# Antibody substitutions against an HTH cro/C1-type protein

The target was an HTH cro/C1-type domain-containing protein from Bacillota.

Target sequence: MKTITQELLDGLKNADDIKAFLDLHEQDFLSQSLIDYLNELMNEKNITVAQVAKNSGIGEYVYKIFNGERNAKRDTLVAISFGMHLTFEETQLLLRIAKFAILDSRDRRDGIIIYALTHGLSIFECDDLLNNDNLITLV

Starting antibody Fv, numbered sequentially along each chain: VH: EVQLVESGGGLVQPGGSLRLSCAASGYIKSYDYINWVRQAPGKGLEWMGWIYIGTGRTIYADSVKGRFTFSLDTSKSTAYLQMNSLRAEDTAVYYCARSSRIKGMDYWGQGTLVTVSS VL: DIQMTQSPSSLSASVGDRVTITCKASQNIDMGLAWYQQKPGKAPKALIYSASYLHSGVPYRFSGSGSGTDFTLTISSLQPEDFATYYCQQEFDNLLTFGQGTKVEIK

Folding the sequences together gives this model.
Amino acid sequence: MKTITQELLDGLKNADDIKAFLDLHEQDFLSQSLIDYLNELMNEKNITVAQVAKNSGIGEYVYKIFNGERNAKRDTLVAISFGMHLTFEETQLLLRIAKFAILDSRDRRDGIIIYALTHGLSIFECDDLLNNDNLITLV
Amino acid sequence: EVQLVESGGGLVQPGGSLRLSCAASGYIKSYDYINWVRQAPGKGLEWMGWIYIGTGRTIYADSVKGRFTFSLDTSKSTAYLQMNSLRAEDTAVYYCARSSRIKGMDYWGQGTLVTVSS
Amino acid sequence: DIQMTQSPSSLSASVGDRVTITCKASQNIDMGLAWYQQKPGKAPKALIYSASYLHSGVPYRFSGSGSGTDFTLTISSLQPEDFATYYCQQEFDNLLTFGQGTKVEIK
């Protein structure tokens, strides 16, 4: 059984007319921007950009990402996830919208990040766990 | 381009009620807010609260909580401010303003004057 | 509530002068601060968000700086159209508050 992603890939490989394919599959493409999703999350969590910046450990770089001045790196979005108190599922969607690899439980570093997120640890507590395991910290 | 037009201001007696409208045109996103801000004659700006367009969730400043109610009619692209139990100190120009969590109140209406006097 | 205090309350300056207005928050608001301009008889106009970021269409002679509790709006070379009252506003918590305003008058 194929996922929507596999169906799109197979269709793209075999399509005779790219415009017709794009029109037919319009609703299957991801349409939500990173900025739109970040706004939705802030509204759902009732949190401001200034509060996210204070909690994320990455300082004023948060403001540059939220205003569109800078593209976020993967670890920066993970830091923002901690700053916004996102669930694992919200974090995975954030990474997917930003076109980064989602957190992979089979990856040791990502496993520690998943553990920290799901146990409500701060980004600083997560970095302590990473550092204790000789892994690169988030901040 | 976003445009906001307030209406419904006028003279009202103390203890009375009045409903203001804020008609919006242009692109308003579901994650935007409509804020109400008032300015008494010769005074500064006072934020009164906001209504979240996506769900209708409201937040009120303490000065108006209990007496004023915000609402939306999304089919008319209009926000409303219902004012009850009006007092002389509610005399002000009332503005509506669109904001988002990121850029604050970037579009404002022209304001509508409410005068509360015997 | 987070209190916002502006200084000075008013000032007089000549065209071409560098003008500085300050805003102080009663607690750490990080960079969650906006600046607005209001001319007599008009609605406020957004100038700056997140302490230092200019809104679209705002002249580059306007700049903002600061973080934490102390913030500054600077007009590098005052123009006749800058004759207005300026307000800061905190964007840190969900109960927004304005400063009391600073009136800029032309000598």
């Amino acid at each position: 059984m194929k996922t929507i992603t596999q169906e799109l890939l197979d269709g793209l490989k075999n399509a005779d007319d790219i415009k017709a394919f794009l029109d037919l599959h319009e609703q299957d493409f991801l349409s939500q921007s990173l900025i739109d999703y970040l706004n939705e999350l802030m509204n759902e969590k009732n949190i401001t950009v200034a509060q996210v910046a204070k909690n994320s450990g990455i300082g004023e770089y948060v403001y540059k990402i939220f205003n569109g001045e800078r593209n976020a790196k993967r670890d920066t979005l993970v830091a923002i996830s901690f700053g916004m108190h996102l669930t694992f599922e919200e974090t995975q969607l954030l990474l997917r919208i930003a076109k980064f690899a989602i957190l992979d439980s089979r990856d040791r570093r990502d496993g520690i990040i998943i553990y920290a997120l799901t146990h409500g640890l701060s980004i600083f507590e997560c970095d302590d766990l990473l550092n204790n395991d000789n892994l690169i910290t988030l901040v | 381009e976003v445009q906001l037009v307030e209406s419904g201001g006028g003279l009202v007696q103390p203890g009375g009620s009045l409903r203001l409208s804020c008609a919006a045109s242009g692109y308003i996103k579901s994650y935007d807010y409509i804020n109400w801000v008032r300015q008494a004659p010769g005074k500064g700006l006072e934020w009164m609260g906001w209504i979240y367009i996506g769900t209708g969730r409201t937040i009120y400043a303490d000065s108006v909580k209990g007496r004023f109610t915000f609402s939306l009619d999304t089919s008319k692209s209009t926000a409303y401010l219902q004012m009850n139990s009006l007092r002389a100190e509610d005399t002000a120009v009332y503005y509506c303003a669109r904001s988002s969590r990121i850029k604050g109140m970037d579009y404002w209406g022209q304001g509508t004057l409410v005068t509360v006097s015997s | 509530d987070i209190q916002m205090t502006q200084s000075p309350s008013s000032l007089s300056a000549s065209v071409g002068d560098r003008v500085t207005i300050t805003c102080k928050a009663s607690q750490n608001i990080d960079m969650g601060l906006a600046w607005y301009q209001q001319k007599p008889g008009k609605a406020p106009k957004a100038l700056i968000y997140s302490a230092s970021y200019l809104h679209s269409g705002v002249p580059y002679r306007f700049s903002g700086s600061g973080s934490g509790t102390d913030f500054t709006l600077t007009i590098s070379s005052l123009q006749p159209e800058d004759f207005a009252t300026y307000y800061c506003q905190q964007e840190f918590d969900n109960l927004l508050t304005f400063g009391q305003g600073t009136k800029v008058e032309i000598k």

All structures and binding effects described here were predicted by computation, not measured.

## Step 1: tryptophan in place of VH Tyr33

VH Tyr33, in CDR-H1, hydrogen-bonded to and rested against target Asn43. With tryptophan, the predicted hold on the target was weaker, so the starting design remained the current lead. The larger ring made no steady contact, and VH Tyr31 lost its bonds to target Asp36 and Asn43, suggesting that the bulk disturbed the loop.

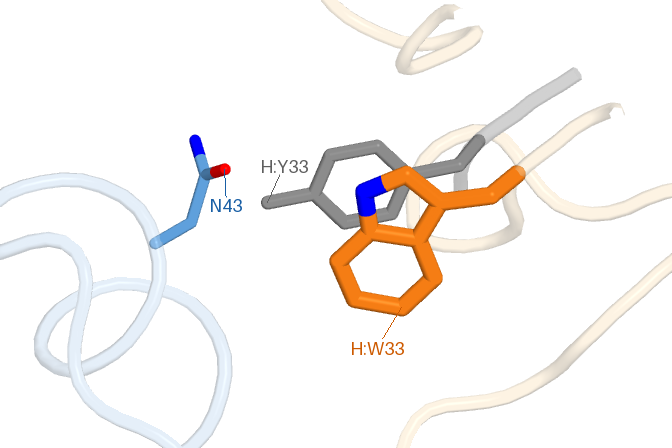
Tryptophan in place of VH Tyr33 near target Asn43, with the old side chain gray, the new one orange and target residues blue. These views use one predicted model apiece and draw its polar contacts as dashes; the text follows the consensus of the predictions, so the two can differ.

## Step 2: arginine in place of VL Asp30

VL Asp30, in CDR-L1, hydrogen-bonded to target Tyr63. Carrying arginine, the antibody was predicted to bind far less readily. No reliable bound arrangement emerged, so any explanation is tentative, but target Lys54 nearby may have repelled the positive charge.

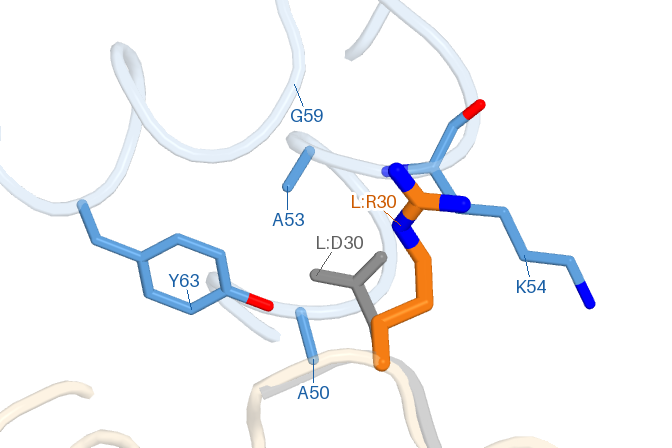
Arginine in place of VL Asp30, overlaid on the earlier pose, with target Ala53, Lys54 and Tyr63.

## Step 3: tyrosine in place of VL Asp30

This substitution replaced the same aspartate, the partner of target Tyr63. The tyrosine form performed better in the prediction and became the current lead. Its ring lay against target Ala53 and Lys54, and new hydrogen bonds joined the VL Gly32 backbone to target Tyr63, VL Ser50 to target Asn67, and VL Tyr53 to target Glu69. An uncharged ring probably suited the alanine methyl and the lysine's hydrocarbon stem.

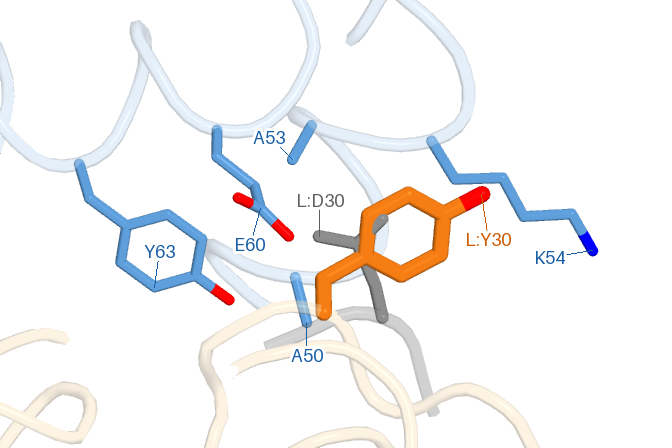
Tyrosine in place of VL Asp30, with target Ala50, Ala53, Lys54, Glu60 and Tyr63.

## Step 4: aspartate in place of VL Ser50

VL Ser50, in CDR-L2, touched target Tyr63 and hydrogen-bonded to target Asn67. Predicted engagement waned sharply with aspartate. The complex could not be modelled with confidence; burying a carboxylate against the tyrosine ring may have been too costly.

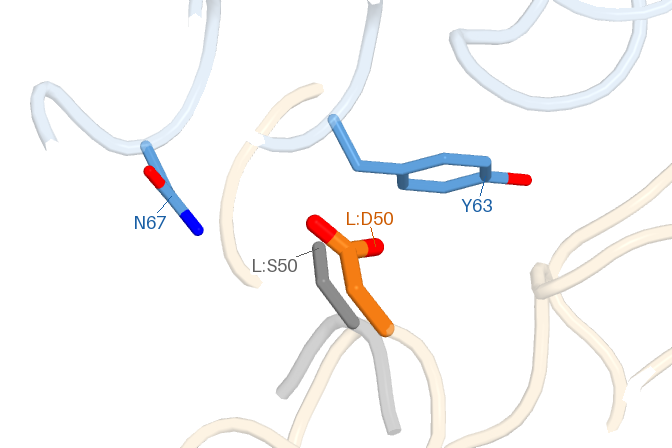
Aspartate in place of VL Ser50, with target Tyr63 and Asn67.

## Step 5: glutamine in place of VH Arg101

VH Arg101, in CDR-H3, lay against target Met42 and hydrogen-bonded to Asn43, Asn46 and the Ile47 backbone. Relative to the current lead, glutamine made a poorer predicted binder. It kept the Met42 and Asn43 contacts and touched Thr48, but lost the other two bonds. Those losses alone need not explain the decline, since a side chain's shape and flexibility also matter.

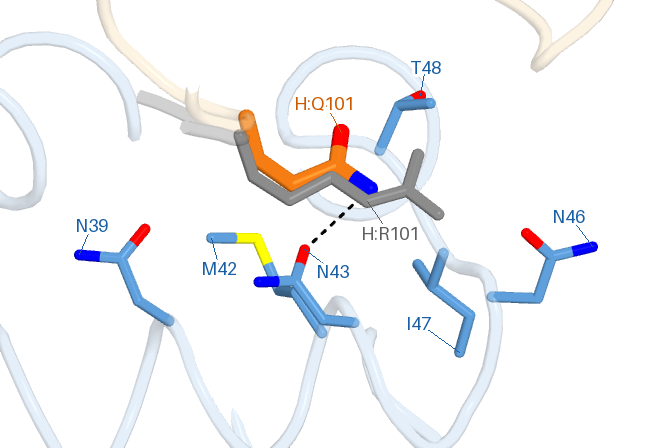
Glutamine in place of VH Arg101, with target Met42, Asn43, Asn46, Ile47 and Thr48.

## Step 6: glutamine in place of VL Asn94

VL Asn94, in CDR-L3, hydrogen-bonded to both the side chain and backbone of target Asn46. In the glutamine variant, the computed hold was much weaker. Yet both bonds survived and packing against Asn46 was added, so the contacts did not explain so large a drop.

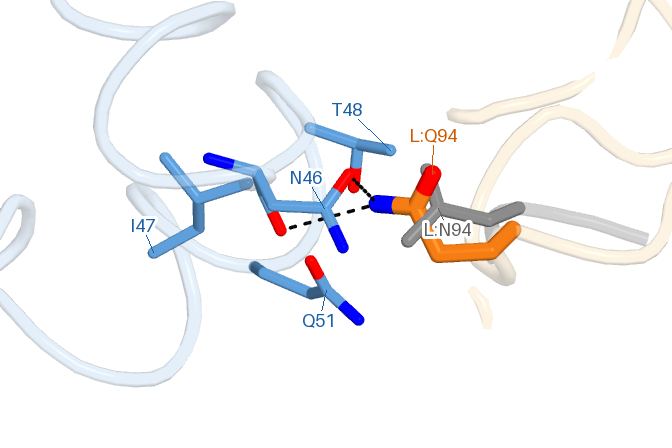
Glutamine in place of VL Asn94, with target Asn46, Ile47, Thr48 and Gln51.

## Step 7: arginine in place of VL Met31

VL Met31, in CDR-L1, nestled against target Glu60 and Tyr63, bonding to the latter through its backbone. With arginine, the antibody was expected to bind less readily. A salt bridge to Glu60 formed, but VL Gly32 lost its bond to Tyr63 and VL Tyr30 left target Ala53. The ion pair apparently did not compensate for unsettling the loop.

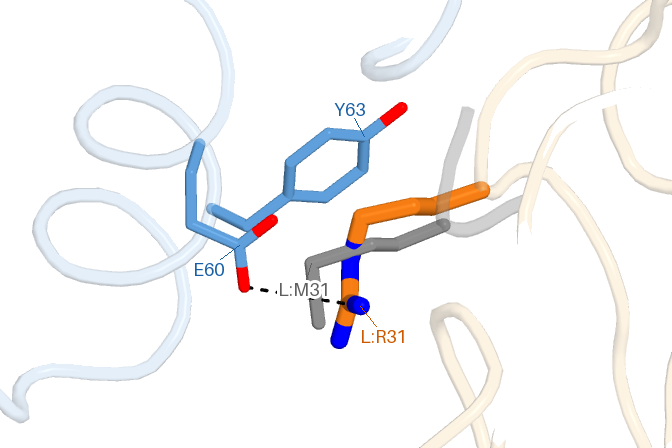
Arginine in place of VL Met31, with target Glu60 and Tyr63.

## Step 8: asparagine in place of VH Tyr33

VH Tyr33 still supplied a hydrogen bond and packing at target Asn43. The asparagine form was predicted to outperform the current lead, and replaced it. The small amide kept the bond, while VH Arg101 gained packing against target Asn43 and Asn46, and VH Tyr52 against target Glu44. Taken with the tryptophan result, this suggested that less bulk let neighbours settle closer.

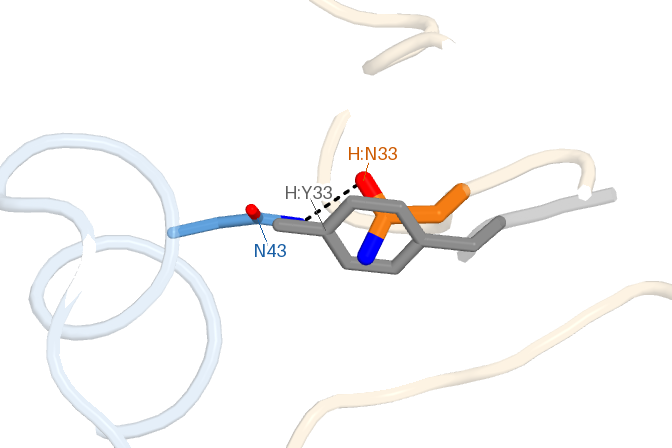
Asparagine in place of VH Tyr33, with target Asn43.

## Step 9: phenylalanine in place of VL Met31

VL Met31 still lay against target Glu60 and Tyr63. Modelled engagement weakened with phenylalanine. The ring touched both residues, but the backbone bonds from VL positions 31 and 32 to Tyr63 vanished, as did a bond from VL Ser67 to Glu60. Like arginine, it was probably too bulky to preserve the loop's fit.

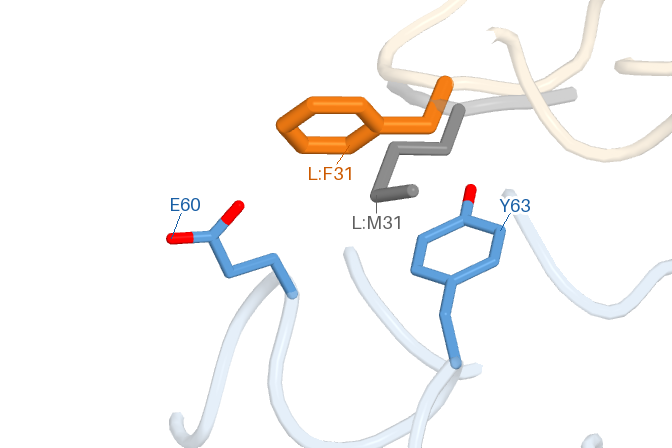
Phenylalanine in place of VL Met31, with target Glu60 and Tyr63.

## Step 10: threonine in place of VL Glu91

VL Glu91, in CDR-L3, only grazed target Thr48 and Ala50. Threonine made the antibody a poorer predicted binder than the current lead. It brushed Thr48 alone, and such faint contacts offered no clear explanation.

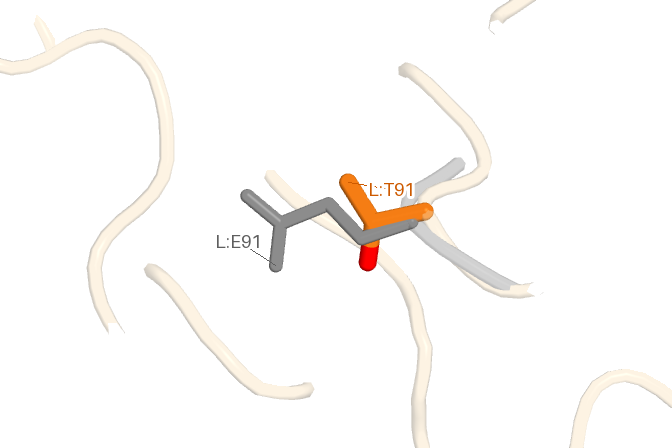
Threonine in place of VL Glu91, with no target residue close enough to draw.

## Step 11: glutamine in place of VH Ile102

VH Ile102, in CDR-H3, sat against target Asn39, Met42 and Phe66. The glutamine variant's predicted hold was weaker. It hydrogen-bonded to Asn39 and the Phe66 backbone and still touched Phe66, but no longer packed against Met42 or Asn39. This largely hydrophobic patch probably favored a nonpolar side chain over extra hydrogen bonds.

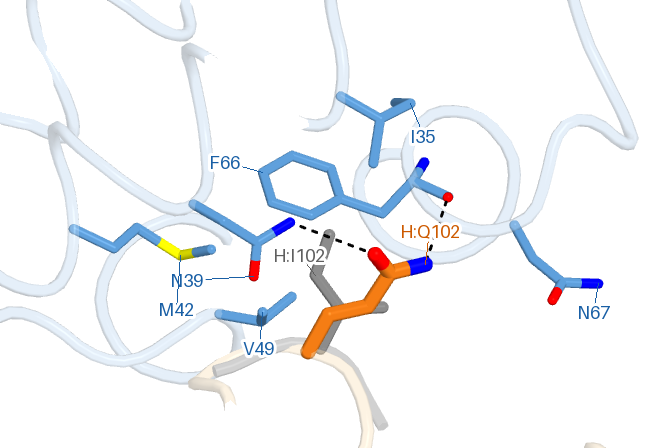
Glutamine in place of VH Ile102, with target Asn39, Met42 and Phe66.

## Step 12: aspartate in place of VH Ser100

VH Ser100, in CDR-H3, scarcely reached target Asn39. With aspartate, the antibody was predicted to bind more readily, and this variant became the current lead. Asp100 hydrogen-bonded to and packed against Asn39, while VH Arg57 gained a bond and packing at target Asn46. The carboxylate likely had the reach that serine lacked to accept a bond from the amide.

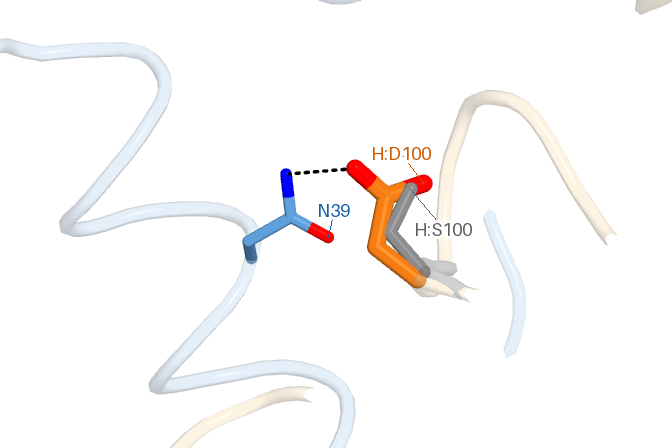
Aspartate in place of VH Ser100, with target Asn39.

## Step 13: proline in place of VH Arg101

VH Arg101 now packed against target Met42, Asn43 and Asn46, with hydrogen bonds to Asn39, Asn43, Asn46 and Ile47. The proline form was predicted to perform about on a par with the current lead, which was kept. Proline packed against Asn39, Met42 and Asn43 without hydrogen bonds, and VH Asp100 lost its contacts with Asn39. Arginine's bonds thus seemed dispensable; proline's rigidity may have compensated in a way glutamine could not.

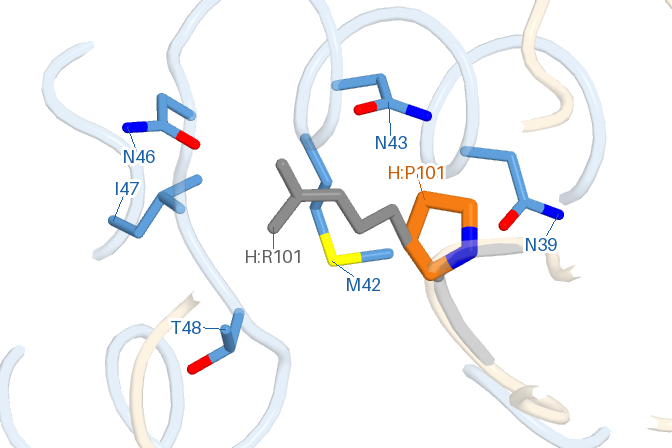
Proline in place of VH Arg101, with target Asn39, Met42, Asn43 and Asn46.

## Step 14: tyrosine in place of VL Phe92

VL Phe92, in CDR-L3, rested on target Ala50 and Gln51, and its backbone bonded to Thr48 and Gln51. Predicted engagement persisted essentially unchanged with tyrosine, and the current lead stayed. These contacts all remained, although VH Arg101 lost touch with target Asn46. The added hydroxyl apparently found no partner.

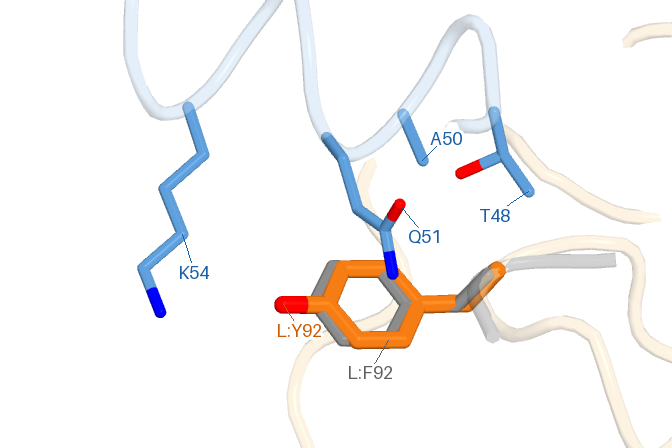
Tyrosine in place of VL Phe92, with target Thr48, Ala50, Gln51 and Lys54.

## The final design

The best design came from step 12 and combined VL Tyr30, VH Asn33 and VH Asp100. Its interface was modelled with confidence, and it was predicted to bind far better than the starting antibody.

Final sequence: VH: EVQLVESGGGLVQPGGSLRLSCAASGYIKSYDNINWVRQAPGKGLEWMGWIYIGTGRTIYADSVKGRFTFSLDTSKSTAYLQMNSLRAEDTAVYYCARSDRIKGMDYWGQGTLVTVSS VL: DIQMTQSPSSLSASVGDRVTITCKASQNIYMGLAWYQQKPGKAPKALIYSASYLHSGVPYRFSGSGSGTDFTLTISSLQPEDFATYYCQQEFDNLLTFGQGTKVEIK

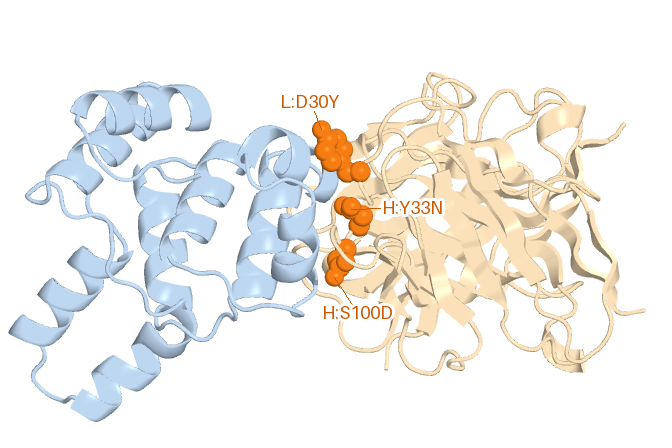
The final complex, with the target pale blue, the antibody pale orange and the substituted side chains as orange spheres.

## What this target wants from a binder

Along target Asn39, Asn43 and Asn46, the predictions favored short polar partners: aspartate at VH 100 and asparagine at VH 33 and VL 94. Target Met42 and Phe66 suited nonpolar isoleucine at VH 102, beside arginine or proline at VH 101. Around target Ala50, Gln51, Ala53 and Lys54, aromatic rings fared well: tyrosine at VL 30, and phenylalanine or tyrosine at VL 92. Target Glu60, Tyr63 and Asn67 were best served by methionine at VL 31 and serine at VL 50.

The predictions disfavored extra bulk at VH 33 and VL 31, arginine at VL 30, aspartate at VL 50, threonine at VL 91, and glutamine at VH 101, VH 102 or VL 94. A new salt bridge or hydrogen bond did not by itself ensure better predicted binding; each of the three gains came with added contacts from other antibody residues.